Fitting a minibinder to a DUF1801 domain protein

This site on a DUF1801 domain-containing protein from Mucilaginibacter poses a mixed chemical problem. Aromatic and aliphatic side chains sit on strands and loops among lysines, arginines and a few acids. A partner, here an 80-residue minibinder, has to cover the greasy surface while compensating any polar group it takes out of water.

Target: MQELDLFYLQLEEPNKSSLSTLRQHILAFDSHVTEAWKFNMPFFFYKGNRFCYFKVGRKLGTPYLGFNDGKWIDHPELVFEERSRIKIFMVDPNRELPVETINSILKAAIAIYD

Starting binder: DENEIFRRFAAAFEELKRTGSEAAARDFFASVRDRPDLMFDMVEGVAILFGDDDDDDPEEVDRALSEATRIAAEYLREQQ

Backbone model:
């Protein structure tokens, strides 16, 4: 079984349903978006550029979208917190995905590679 | 298999970060000397993997990243 699929299969609810839904949403956002297992994480690529990944915080178990080139992305919902280059968007797995906000973030993120 | 290569580097980086010993990182970069395209890619990978880990001390991670970058640059200069 591929490590990418195993990542999603091993998640516990509510993270499993939340991140599985968001995975399909990101893949459907643009025809140039692809996925692969990279750096021990599920990465998404736009036109061959790594642009975001999923991670689950170890201390709180909270899932988030990380943006590896975040310092080049200007969006009010993306924050560094204590990071220097990466910006994140925290996912609340107990609520409906904020699709309009996520689409706005994805649009801003992939624009840096056009 | 670049994922297996990255797993080897991640282990070497963890040793560098935890102990300060450069031995494993140097062995890794020597083992990929014929693939200079991978050297900074691997450093970027651990920067993402460990820089985004809320269990790690950010100062230790930053120090280890600087050391790994220096070692990678040494091997890349030997390619000239």

None of these binders has been made or assayed; the structures and binding effects are all predictions.

1. E44Y/F50Y. The binder's E44, on helix 3, forms a salt bridge with target R50, while its F50, in the following loop, has no steady contact. The mutant is predicted to bind better and becomes the best design so far. Y44 lies against target F39 and R50 and hydrogen-bonds to N68; binder Y50 rests on target R58, with a backbone hydrogen bond to R83. A ring with a polar tip plausibly suits this mixed surface, though either tyrosine could be responsible.

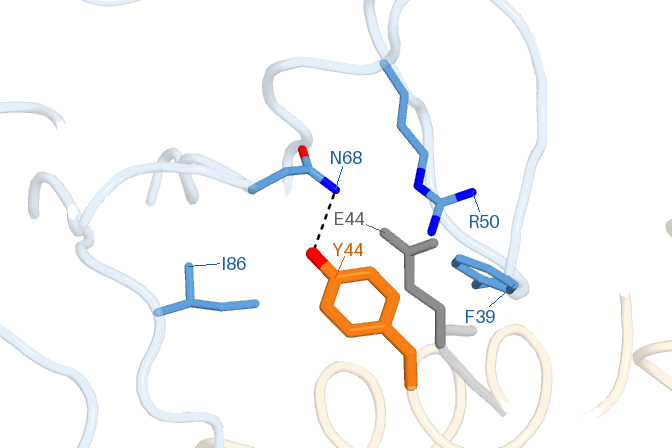
E44Y beside target F39, R50, N68 and I86, with the old side chain gray, the new one orange and target residues blue. In every panel, a dashed line is a polar contact in that particular model; the text counts only contacts that most of the models share.

2. E14L/D53S. Binder E14, on helix 1, makes no lasting contact, and loop residue D53 pairs with target R83. Carrying both mutations, the binder is expected to bind worse than the best design so far. L14 finds no partner and S53 only grazes target K55. Target R83 gains binder D52 but loses D62 and Y50, so a disturbed loop may contribute.

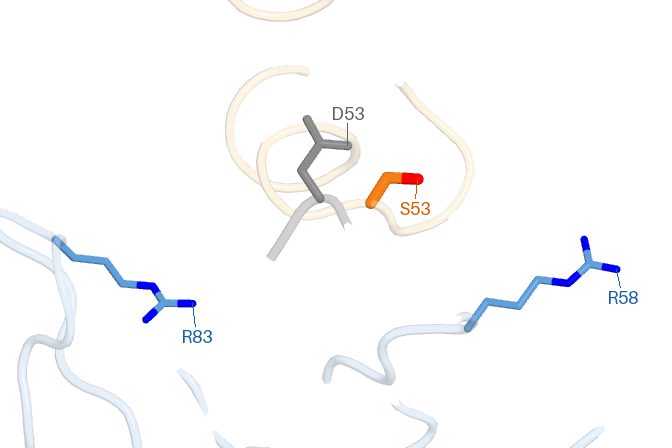
D53S with target R58 and R83.

3. Y44D/D55Q. Binder Y44 touches target F39, R50 and N68, and D55 in the binder's loop leans on target R58. With these mutations in place, the modelled binding is weaker. D44 forms salt bridges with target R50 and R85, and Q55 contacts target R58 and K59. The new ion pairs may not repay the loss of aromatic packing, although Q55 could share the blame.

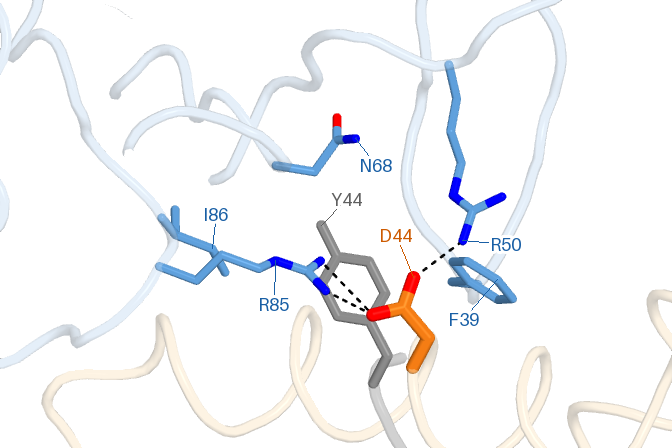
Y44D with target F39, R50, N68, R85 and I86.

4. G45V/D53Q. Binder G45, in helix 3, just brushes target F39, and binder D53 pairs with target R83. The mutant is predicted to engage the target far less strongly. No reliable bound arrangement emerges, so there are no contacts to explain it. Valine could crowd a spot where only glycine fits, but the loop also loses a charge.

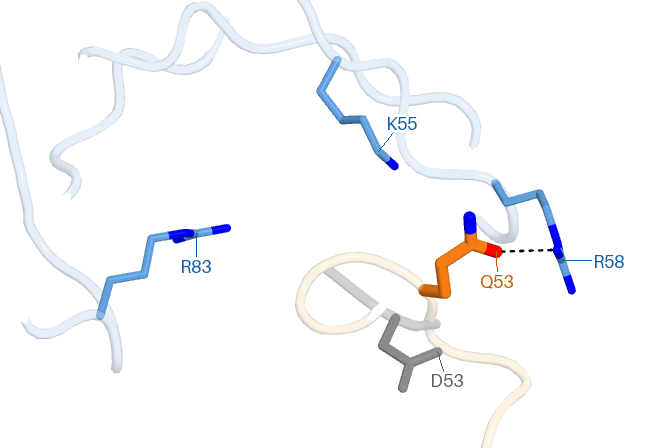
D53Q with target K55, R58 and R83.

5. A47I/D62A. Binder A47, on helix 3, has no stable partner, while D62 on helix 4 forms a salt bridge with target R83. Predicted affinity is compromised. Neither new side chain holds a contact, and binder Y44 comes off target R50. The mutant seems to surrender an ion pair without gaining any packing.

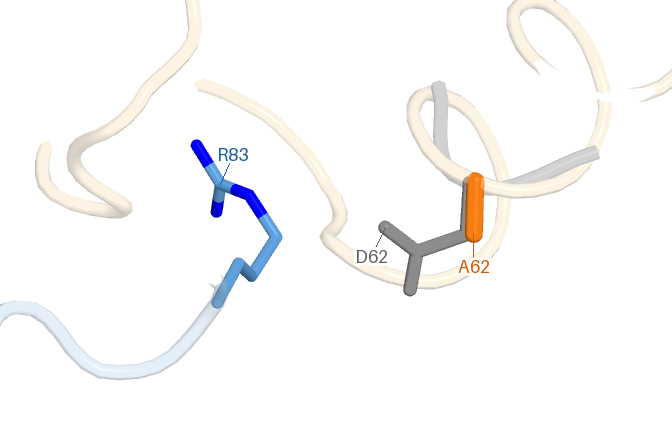
D62A with target R83.

6. I48L/D53G. Binder I48, on helix 3, sits against target F39, M41, F43 and Y53, and binder D53 again starts paired with R83. The computed verdict is neutral, so the best design so far stands. L48 keeps those hydrophobic neighbours and adds target I86, while G53 touches nothing consistently. Either the salt bridge matters little or leucine offsets its loss.

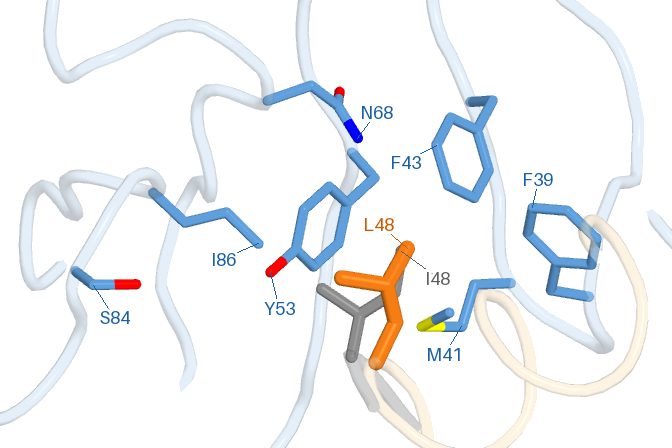
I48L among target F39, M41, F43, Y53 and I86.

7. F6R/D55P. Binder F6, on helix 1, covers target F39 and N40, and binder D55 rests on target R58. This mutant is dropped, with much poorer predicted binding. The model cannot place it confidently. Arginine would bring positive charge to an already basic site, and proline would constrain the loop; either could be costly.

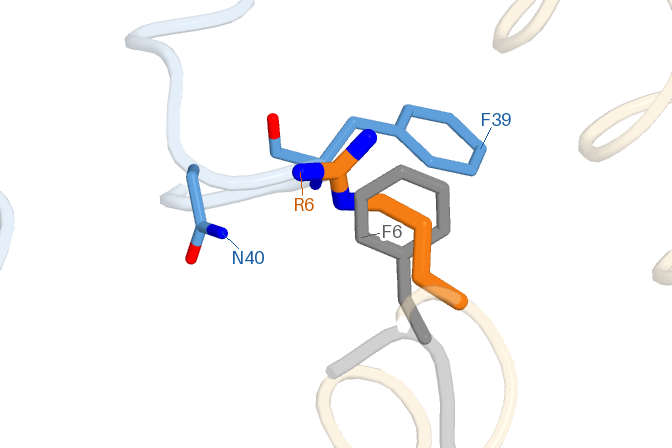
F6R with target F39 and N40.

8. L49Q. Binder L49, at the end of helix 3, holds target K55 through a backbone hydrogen bond. Carrying glutamine, the binder is predicted to bind better, and it becomes the best design so far. Q49 hydrogen-bonds to the backbone of target F39, with backbone bonds to K55 and R58, and binder D52 settles against target E81 and E82. The amide probably satisfies a main-chain group that leucine cannot.

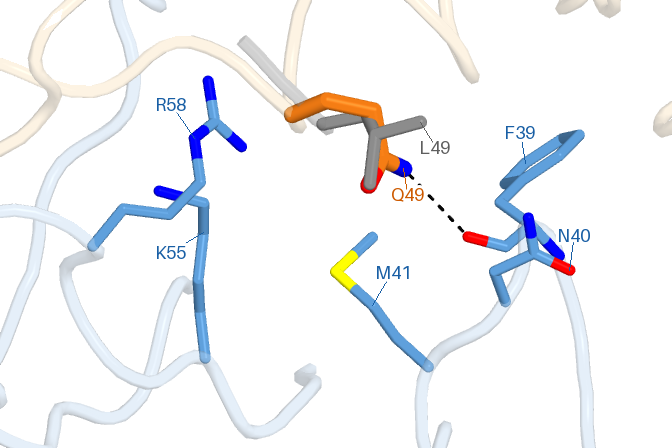
L49Q with target F39, N40, M41, K55 and R58.

9. G51E/D57E. In the binder's loop, G51 makes a backbone hydrogen bond to target R83, which D57 scarcely reaches. With both glutamates in place, modelled binding is far worse. E51 hydrogen-bonds to target Y53 and Y64, E57 has no regular partner, and binder D52 loses its backbone bond to target E81. The loop may need glycine's freedom, or the new carboxylate may be costly to bury.

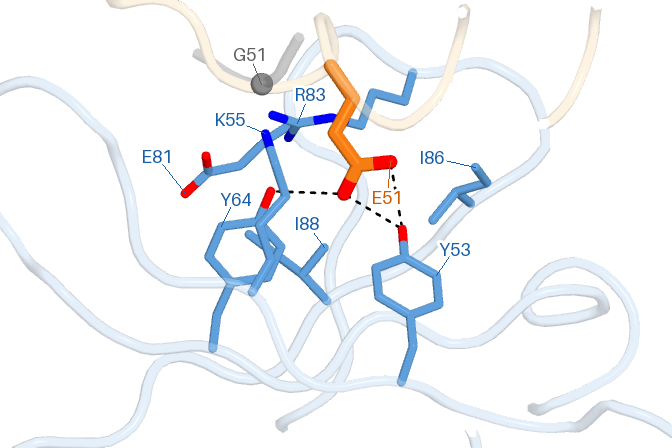
G51E with target Y53, K55, Y64, E81 and R83.

10. A47V/D55N. Binder A47 lightly touches target S84, and binder D55 now lies against target K59. The mutant is expected to engage the target less strongly. V47 packs against S84, but N55 only skims target K59 and R83, and binder G51 and D52 lose backbone bonds to target R83 and E81. The added packing apparently fails to cover the loop's losses.

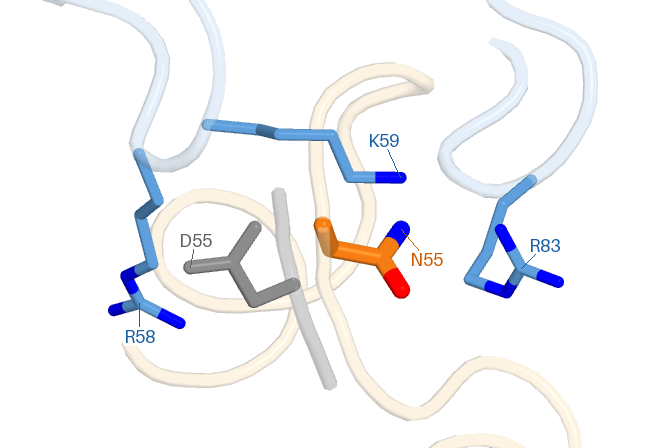
D55N with target R58, K59 and R83.

11. I48H. Binder I48 nestles against target M41, F43 and Y53. Predicted affinity falls sharply. H48 contacts target M41, Y53 and I86 and even hydrogen-bonds to N68. A flat, polar imidazole is probably a poor fit for this greasy patch, and the hydrogen bond seems not to repay its dehydration.

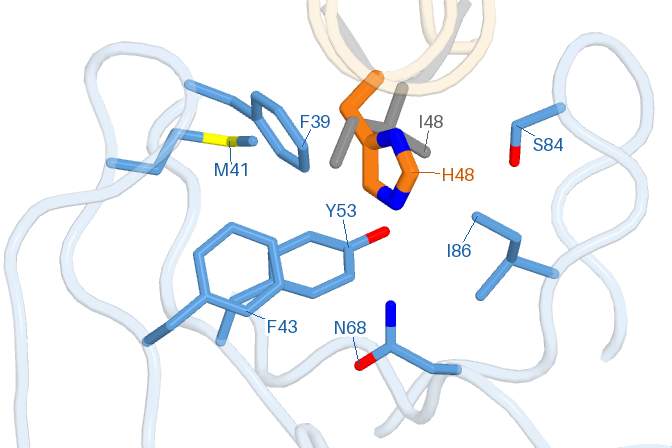
I48H among target M41, F43, Y53, N68 and I86.

12. I48L/D55E. Binder I48 again starts against target M41, F43 and Y53, with binder D55 on target K59. The computed verdict is a gain, and both mutations enter the best design so far. L48 trades target F43 for I86, E55 hardly meets K59, and binder D53 gains a hydrogen bond to the backbone of target T62. Leucine's shape or a resettled loop could be responsible; leucine gave no net gain alongside D53G.

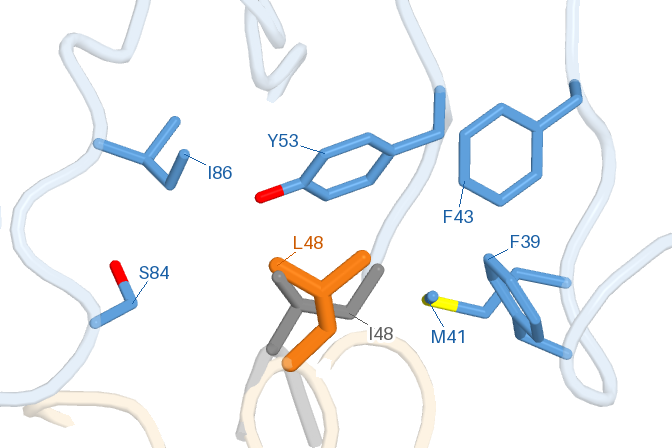
I48L among target M41, F43, Y53 and I86.

13. D41Q. Binder D41, on helix 3, forms salt bridges with target K38 and R50. The mutant is dropped, as it is predicted to bind far worse. Q41 makes only glancing contact with target K38 and F39, and binder Y44 slips off R50. The carboxylate probably anchors this part of the helix between positive charges, which a longer, neutral amide cannot do.

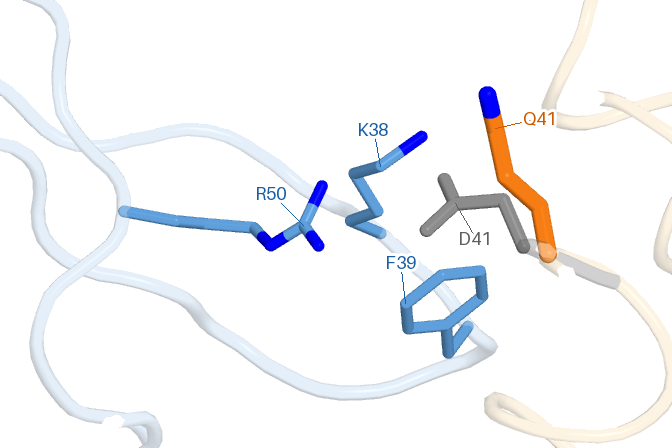
D41Q with target K38, F39 and R50.

14. F6Y/Q49R. Binder F6 covers target F39 and N40, while binder Q49 hydrogen-bonds to the F39 backbone and to R58. Carrying these mutations, the binder is expected to bind worse. Y6 keeps the same partners, but R49 loses those bonds and lies against target M41 and R58. Repulsion between the arginines is a likely cost, though the tyrosine is not tested alone.

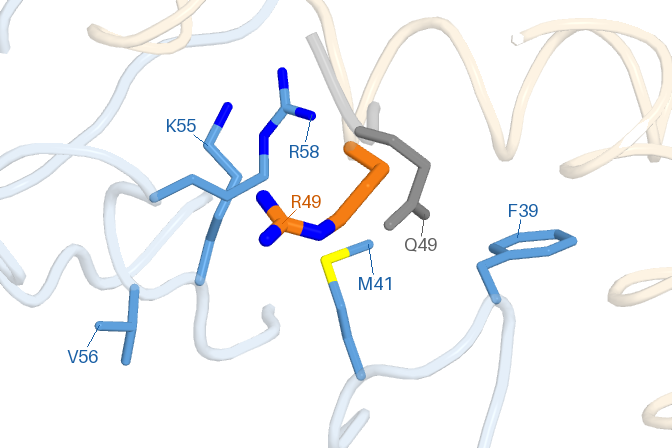
Q49R with target F39, M41, K55 and R58.

15. F6M/D52T. Binder F6 rests on target F39 and N40. Loop residue D52 hydrogen-bonds to the backbone of target E82 and R83, despite sitting near the like charge of E81. With both replaced, predicted binding is much weaker. M6 retains only F39, T52 contacts target Y64 and E81, and binder D41 loses target R50. Any relief of repulsion seems outweighed by the lost ring, the lost hydrogen bonds, or both.

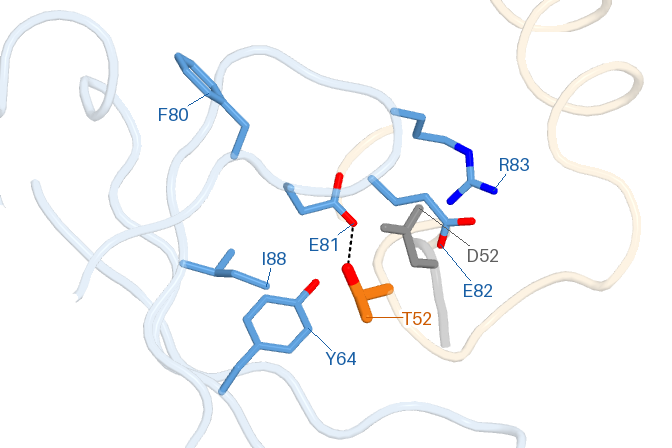
D52T with target Y64, E81, E82 and R83.

16. F6V. The binder's phenylalanine again starts on target F39 and N40. The mutant is predicted to engage the target far less strongly, and no convincing complex forms. Valine is hydrophobic but short and unfavourable in helices, so the broad ring probably supplies packing that it cannot replace.

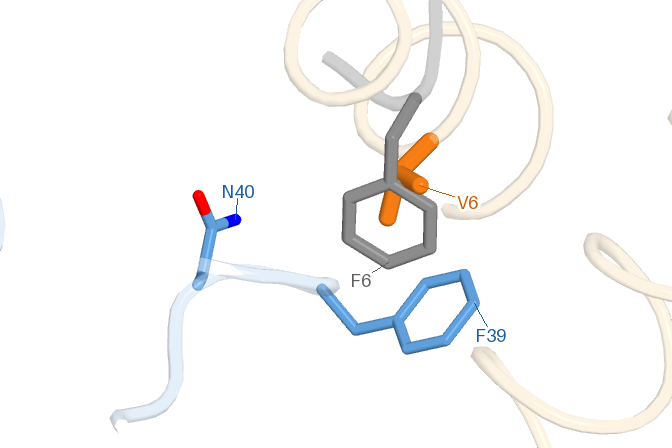
F6V with target F39 and N40.

17. R7P/D56W. Binder R7, on helix 1, pairs with target E3, and loop residue D56 with target R58. Computed affinity is severely compromised. P7 and W56 merely brush target N40 and R58 respectively, and binder Q49 loses its hydrogen bonds to target F39 and R58. Both salt bridges go, and proline probably distorts the helix beside binder F6.

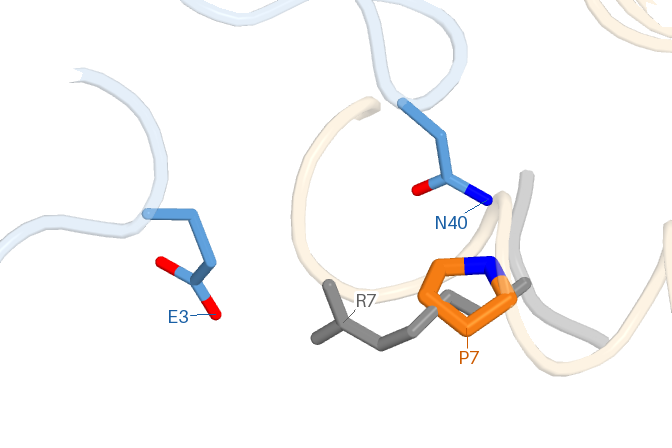
R7P with target E3 and N40.

The best design overall is mutant 12, which carries E44Y/I48L/L49Q/F50Y/D55E. It is predicted to bind far better than the starting binder, with a confidently modelled interface.

Final binder: DENEIFRRFAAAFEELKRTGSEAAARDFFASVRDRPDLMFDMVYGVALQYGDDDEDDPEEVDRALSEATRIAAEYLREQQ

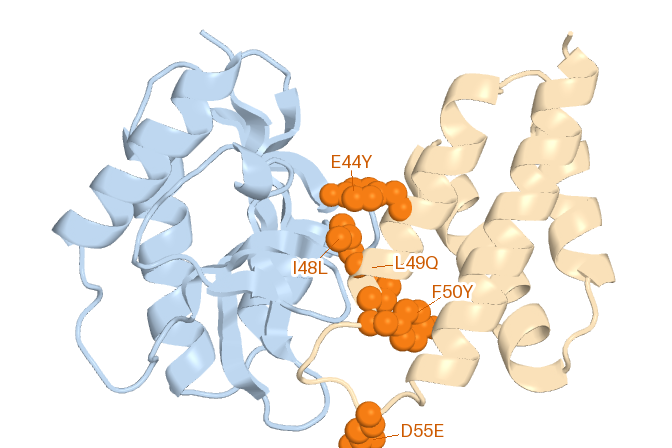
The final complex, with the target pale blue, the binder pale orange and side chains that differ from the start as orange spheres.

For this target, the predictions favor hydrophobic packing ringed by well-placed polar groups. The clearest evidence, from single mutations, is for phenylalanine at binder position 6 over target F39 and N40, aspartate at 41 between target K38 and R50, an aliphatic side chain at 48 against target M41 and Y53, and glutamine at 49 reaching the target's F39 backbone. Paired mutations suggest, less firmly, tyrosine at binder 44, glycine at 45 and 51, arginine at 7 facing target E3, and an acidic loop that holds the target's backbone and R58. The predictions argue against shrinking binder position 6, neutralizing 41 or putting a polar ring at 48, and probably against proline in helix 1 or positive charge beside target R58.